# Designing a minibinder for a Puia peroxiredoxin family protein

The target is a peroxiredoxin family protein from Puia sp.

Target sequence: MGYVTHLIYTPLIAFMALAAETFAQGTPPPAAIMPDFTFRTAPGKTLTPADIPRDKPALIVFVDVDCDHCRQAVQEMNDSAVLLSRVHLYIASLAAAPQLKAFAGKYGPRLKAEWLSDPDARNMVRFNPVRYPAMFLYSPDKRLLDYEDNVETIFRIERSIRAFRRL

Starting binder: SEEDDIRRFRDGMSGFDPAVVEFFAQELRIVAFLGRHSRGNPRIRRRFERSVSELYSSLESLGSSPAARVVLSVYRRHS

The predicted pose of the binder on its target:
Amino acid sequence: MGYVTHLIYTPLIAFMALAAETFAQGTPPPAAIMPDFTFRTAPGKTLTPADIPRDKPALIVFVDVDCDHCRQAVQEMNDSAVLLSRVHLYIASLAAAPQLKAFAGKYGPRLKAEWLSDPDARNMVRFNPVRYPAMFLYSPDKRLLDYEDNVETIFRIERSIRAFRRL
Amino acid sequence: SEEDDIRRFRDGMSGFDPAVVEFFAQELRIVAFLGRHSRGNPRIRRRFERSVSELYSSLESLGSSPAARVVLSVYRRHS
């Protein structure tokens, strides 16, 4: 059986030693400050908090592609282009990239969003959504302005988008 | 609670490099996150079960049976 265990851990340990120092020092589950994340968007390409333009708020939406309320929310967003032009829109899911691409094409074909696949939950766990859909609205300086994850009150995020005034 | 699970997990890895302990503690948080979201979603359920198996096997291979038992307790909570 050789010591295959050290081969499995050695690359992960080296990678996680750098990441663990970063995350252990200051990356709690999201509340007031946008969590540190690295979504892979394409081969060799990533999205981090620093990549989000600072000219308007960021709306980060977590969806389950198998959830009826998530389909409905994306369809409603697909019809809300004027409101959503006020934010940088990101839609993330545990779905693998092909499944998320199919979902986006079906329910949000007009959305100007970055669609973020996170099948290993490495980024989504940092936001820790409880139920879907979940919407996190961040100011340009990465402070949480509003968050909604209940279908009965999720419309309130629209009020928070409209209420934002750039200082 | 997850805080209790993380505490017992760290205790089970006493004597390991702190960076290794924190790497695996984060893996446990991911396992618990998947477990919470697995109800009613067979696709997430399969990912949860795979993550449990992989983490358990890694910890057994590393020689930390107490930490591996915490992974099983998380699995049972979401079963």
């Amino acid at each position: 059986m050789g010591y295959v265990t050290h081969l499995i851990y050695t690359p992960l340990i080296a990678f996680m030693a750098l990441a663990a120092e970063t995350f252990a020092q200051g990356t709690p589950p999201p509340a007031a400050i946008m969590p540190d994340f690295t979504f892979r968007t394409a081969p060799g390409k990533t999205l981090t908090p620093a990549d989000i333009p600072r000219d308007k708020p960021a709306l980060i939406v977590f969806v389950d592609v198998d959830c009826d309320h998530c389909r409905q929310a994306v369809q409603e967003m697909n019809d809300s282009a004027v409101l959503l032009s006020r934010v940088h829109l990101y839609i993330a899911s545990l779905a693998a990239a092909p499944q998320l691409k199919a979902f986006a094409g079906k329910y949000g074909p007009r959305l100007k969003a970055e669609w973020l696949s996170d099948p290993d939950a490495r980024n989504m766990v940092r936001f820790n959504p409880v139920r879907y859909p979940a919407m996190f609205l961040y100011s340009p300086d990465k402070r949480l302005l509003d968050y909604e994850d209940n279908v009965e009150t999720i419309f309130r995020i629209e009020r928070s988008i409209r209420a934002f005034r750039r200082l | 609670s997850e805080e209790d699970d993380i505490r017992r997990f760290r205790d089970g890895m006493s004597g390991f490099d702190p960076a290794v302990v924190e790497f695996f503690a984060q893996e446990l948080r991911i396992v618990a996150f998947l477990g919470r979201h697995s109800r009613g979603n067979p696709r997430i359920r399969r990912r949860f079960e795979r993550s449990v198996s992989e983490l358990y096997s890694s910890l057994e291979s590393l020689g930390s049976s107490p930490a591996a038992r915490v992974v099983l307790s998380v699995y049972r909570r979401h079963s």

All structures here are computed, and so is every verdict on whether a replacement strengthens binding, weakens it or leaves it alone.

## L34G and L59V

Q: How does the starting binder, our first reference, respond to L34G in helix 2 and L59V in helix 3?

A: It comes out far behind in the prediction, with no reliable placement on the target. Binder Leu34 rests against target Leu94 and Ala121, while Leu59 makes no lasting contact. Glycine removes that packing and tends to destabilize helices, making it the likelier cause, though L59V could disturb the fold.

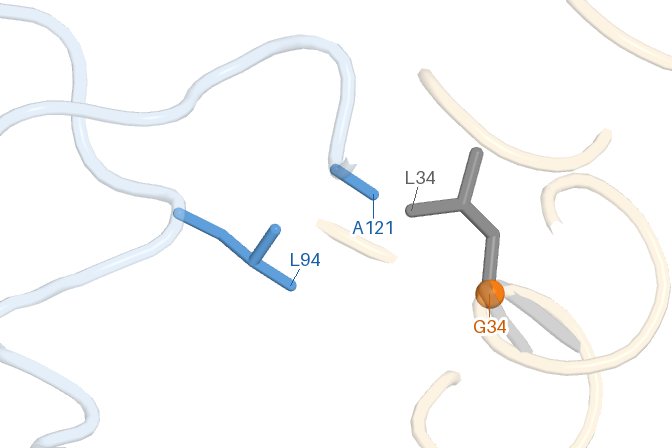
L34G, overlaid on the earlier pose by target Leu94 and Ala121, with the old side chain gray, the new orange and target residues blue. Here and below, any dashes link polar atoms that lie close in one sampled model; the text counts only contacts that most of the models share.

## I44V

Q: What does I44V do in helix 3?

A: It is expected to enhance affinity and becomes the reference. Both isoleucine and the smaller valine pack against target Leu94, so the contacts leave the gain unexplained.

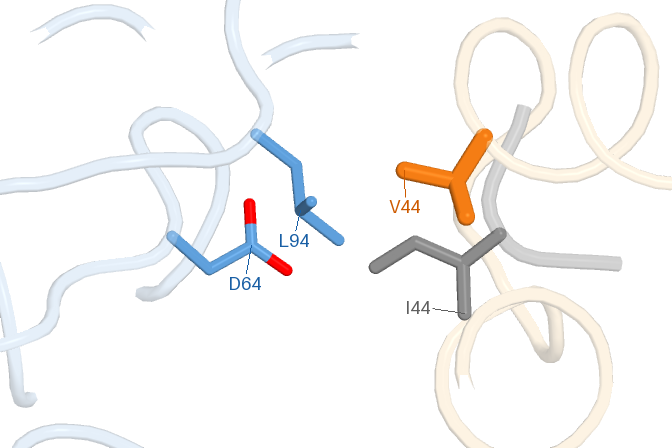
I44V with target Asp64 and Leu94.

## E3S and R10Q

Q: What follows from E3S and R10Q in helix 1?

A: The design ranks about level, and the reference stays. Neither position engages the target consistently, before or after, which probably explains why these charges are dispensable.

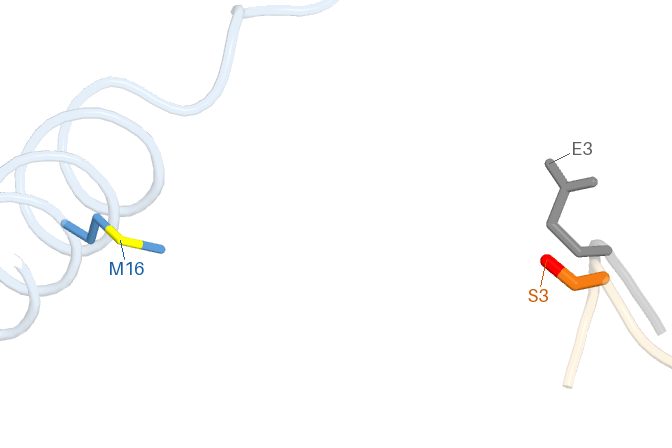
E3S with target Met16.

## N41D and R47K

Q: How do N41D, in the loop after helix 2, and R47K, in helix 3, fare?

A: The pair ranks lower and is dropped. Binder Asn41 only grazes target Asp64 and Asp66, and aspartate brings a like charge close to both. Lys47 keeps the packing on target Pro119 but loses arginine's hydrogen bond to the Leu94 backbone. Repulsion is a plausible cause, but either replacement could contribute.

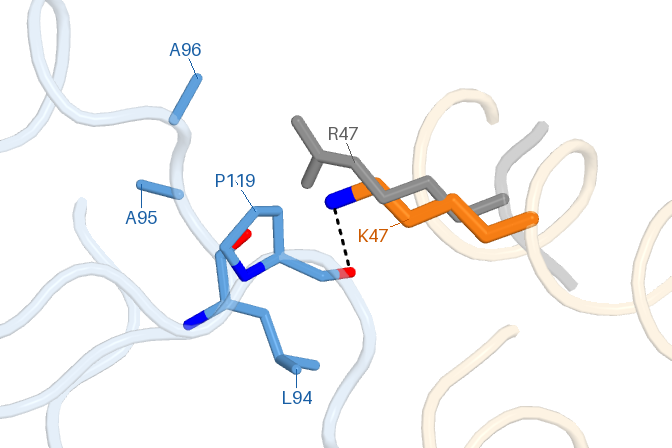
R47K with target Leu94, Ala95, Ala96 and Pro119.

## E27S and R47V

Q: What happens with E27S in helix 2 alongside R47V?

A: Together they are expected to reduce affinity sharply, and the reference stands. No dependable pose emerges. Serine cannot reproduce binder Glu27's salt bridge to target Arg122, nor can valine supply Arg47's backbone hydrogen bond. This design cannot separate their effects.

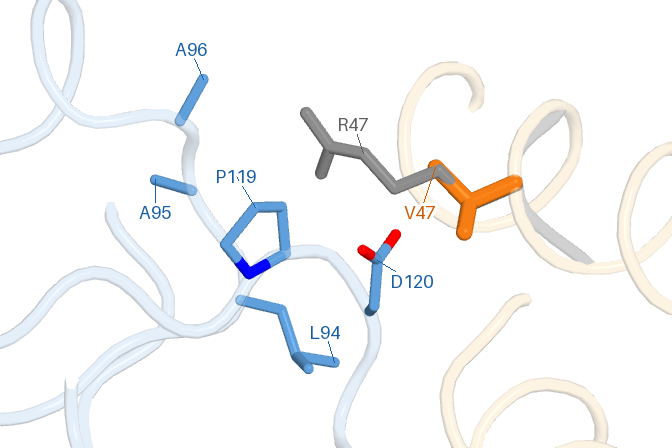
R47V, overlaid on the earlier pose, with target Leu94, Ala95, Ala96, Pro119 and Asp120.

## N41R

Q: Where does N41R leave the design?

A: It comes out ahead in the prediction and is carried forward. The binder shifts, and in place of asparagine's glancing contact, Arg41 lies against target Asp64 and Tyr132 and forms a salt bridge with Asp64. A long, positive side chain seems to suit this acidic patch, consistent with the setback when aspartate was present.

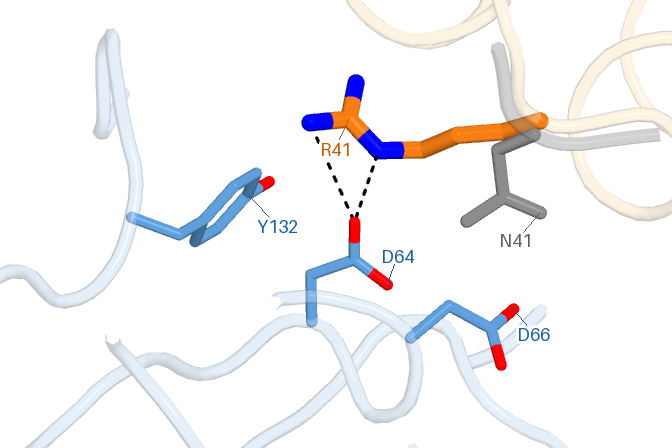
N41R with target Asp64, Asp66 and Tyr132.

## S57Q

Q: Does S57Q in helix 3 matter?

A: Predicted affinity is essentially unchanged, so Ser57 stays. Neither side chain holds a contact with the target. The pose moves, and binder His37 and Arg43 lose their packing on target Leu94 and Gln99, respectively, at no evident cost.

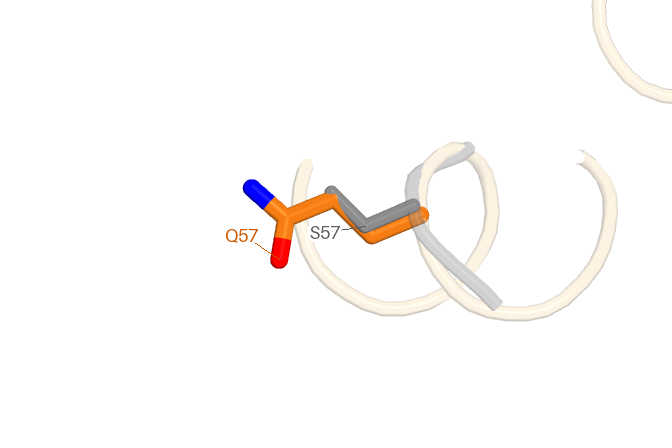
S57Q, with no target residue near enough to draw.

## I30V

Q: What is the effect of I30V in helix 2?

A: This design ranks lower, and Ile30 is retained. Isoleucine packs against target Arg122 and Val125, whereas valine, in a shifted pose, merely brushes these and Asp120 and Ala121. The trim that helps at position 44 apparently leaves this side chain too short.

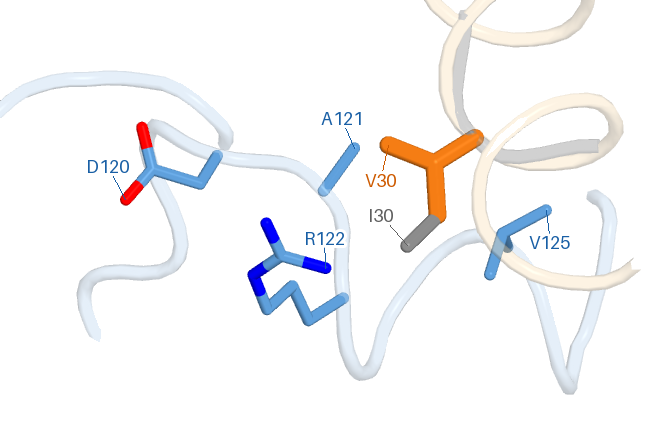
I30V with target Asp120, Ala121, Arg122 and Val125.

## Q26L

Q: How does Q26L in helix 2 compare?

A: It ties, roughly, with the reference and is not kept. Binder Gln26 skims target Val125. With the pose adjusted, leucine also reaches Arg126 but touches both only lightly, so hydrophobicity alone seems insufficient.

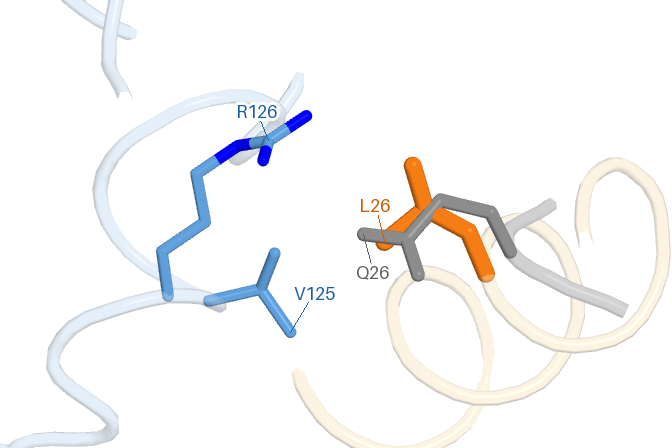
Q26L with target Val125 and Arg126.

## E27R and L34F

Q: What comes of combining E27R and L34F?

A: The design ranks far lower and is set aside. It adopts a different pose: binder Arg27 hydrogen-bonds to the backbone of target Pro129 and Val130 instead of pairing with Arg122, and Phe34 meets target Ala24 rather than Ala121. Charge reversal, added bulk or both may dislodge the original arrangement.

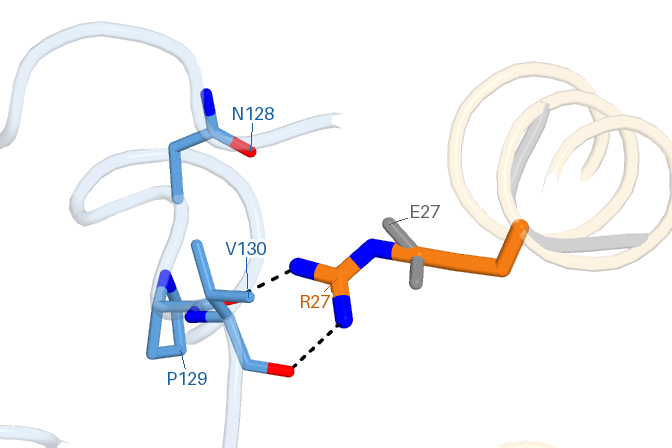
E27R with target Asn128, Pro129 and Val130, the old binder overlaid on the new pose.

## E2D and Q26F

Q: What about E2D in helix 1 together with Q26F?

A: The pair is expected to enhance affinity, and both enter the reference. The pose shifts, and binder Phe26 packs against target Val125 and Arg126, perhaps because a broad ring covers surface that glutamine and leucine only skim. Position 2 has no stable contact either way, so Q26F is the likelier contributor, although it is not tested alone.

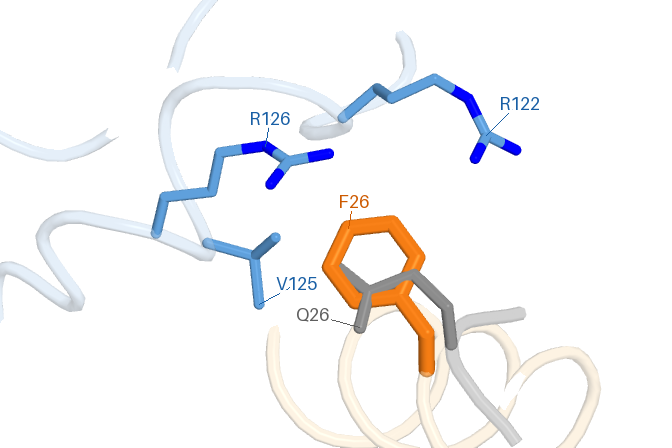
Q26F with target Arg122, Val125 and Arg126.

## R41L

Q: How does the loop respond to R41L?

A: The design falls far behind in the prediction, so Arg41 remains. Leucine packs against target Asp64, Asp66 and Tyr132 but cannot form the Asp64 salt bridge. As the binder moves, its Arg43 trades packing on target Gln99 for a salt bridge with Asp66, and its His37 loses both Leu94 packing and a hydrogen bond to Tyr132. Nonpolar contact appears a poor substitute for charge pairing here.

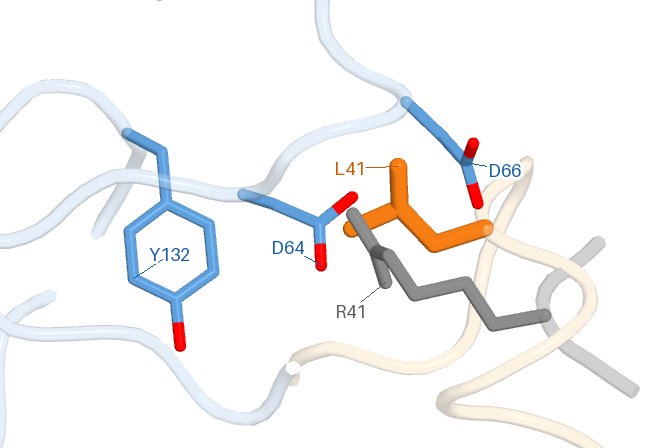
R41L with target Asp64, Asp66 and Tyr132.

## R47A

Q: What does R47A do on its own?

A: It ranks about the same, leaving the reference in place. Binder Arg47 by now packs on target Pro119 and forms a salt bridge with Asp120. Alanine hardly reaches Pro119, and the shifted pose also costs His37 its Leu94 packing. The contacts do not explain this tolerance, which suggests that the earlier paired setbacks owe more to N41D and E27S.

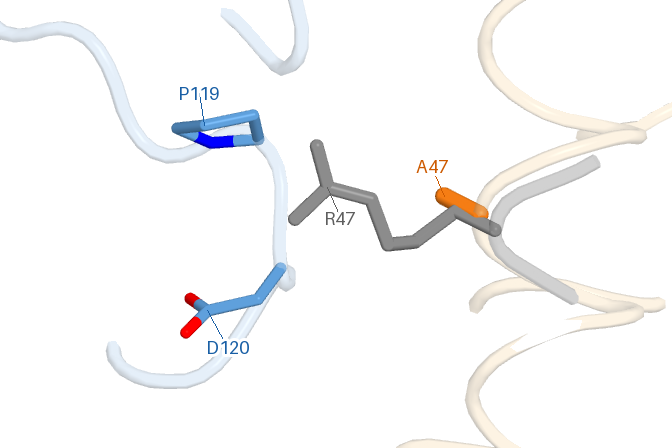
R47A with target Pro119 and Asp120.

## E27F

Q: How does E27F fare?

A: It is expected to reduce affinity greatly and is discarded. The salt bridge to target Arg122 disappears, and phenylalanine finds no lasting contact in return. Every design lacking binder Glu27 ranks far lower, and this single replacement is the clearest hint that the charge pair anchors the interface.

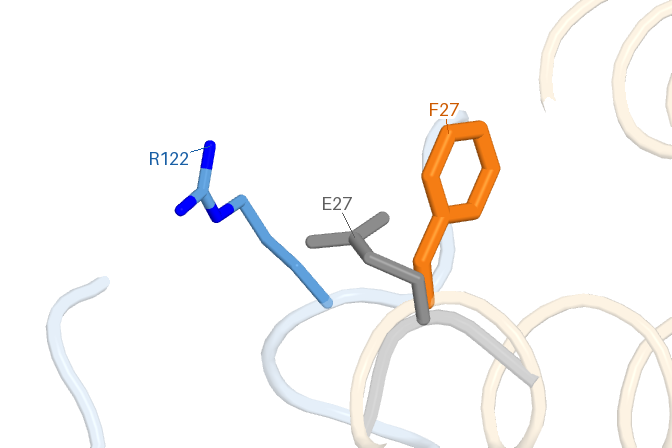
E27F with target Arg122.

## F33L

Q: What results from F33L in helix 2?

A: It ranks far lower, and Phe33 stays. The binder's ring contacts target Leu94, Ala121, Met124, Val125, Asn128 and Pro129, while leucine retains only Met124 and Val125. The pose shifts, and binder His37 loses its Leu94 packing and Tyr132 hydrogen bond. Leucine is probably too small to fill this site.

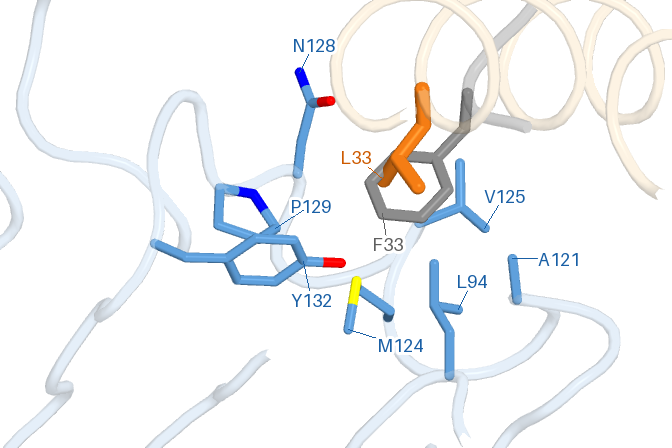
F33L with target Leu94, Ala121, Met124, Val125, Asn128, Pro129 and Tyr132.

## The resulting binder

The best design carries E2D, Q26F, N41R and I44V. It ranks far higher than the start, with a confidently predicted interface.

Final sequence: SDEDDIRRFRDGMSGFDPAVVEFFAFELRIVAFLGRHSRGRPRVRRRFERSVSELYSSLESLGSSPAARVVLSVYRRHS

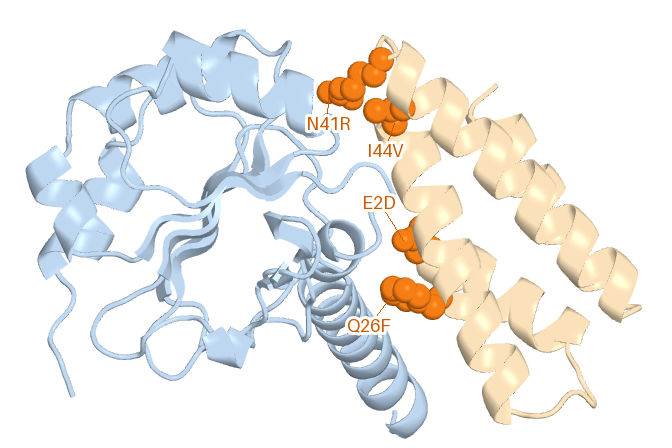
The final complex, with the target pale blue, the binder pale orange and side chains that differ from the start as orange spheres.

## What this target wants

The predictions favor a hydrophobic face on binder helix 2: a broad ring at 33, isoleucine at 30 against target Arg122 and Val125, and probably phenylalanine at 26 and leucine at 34. In helix 3, they prefer valine to isoleucine at 44, against target Leu94.

They also favor charge pairs on either side, with binder Glu27 meeting target Arg122 and binder Arg41 meeting target Asp64. Binder Arg36 and His37 add hydrogen bonds to target Asn128, and to Pro129 and Tyr132, respectively, but neither is varied. Position 47 tolerates alanine, and replacements at 3, 10 and 57 make little difference.

The modelled outcomes argue against shrinking 30 or 33, giving up the acid at 27, or placing leucine at 41. An acid at 41, and glycine or phenylalanine at 34, also look unfavorable, though each appears only alongside another replacement.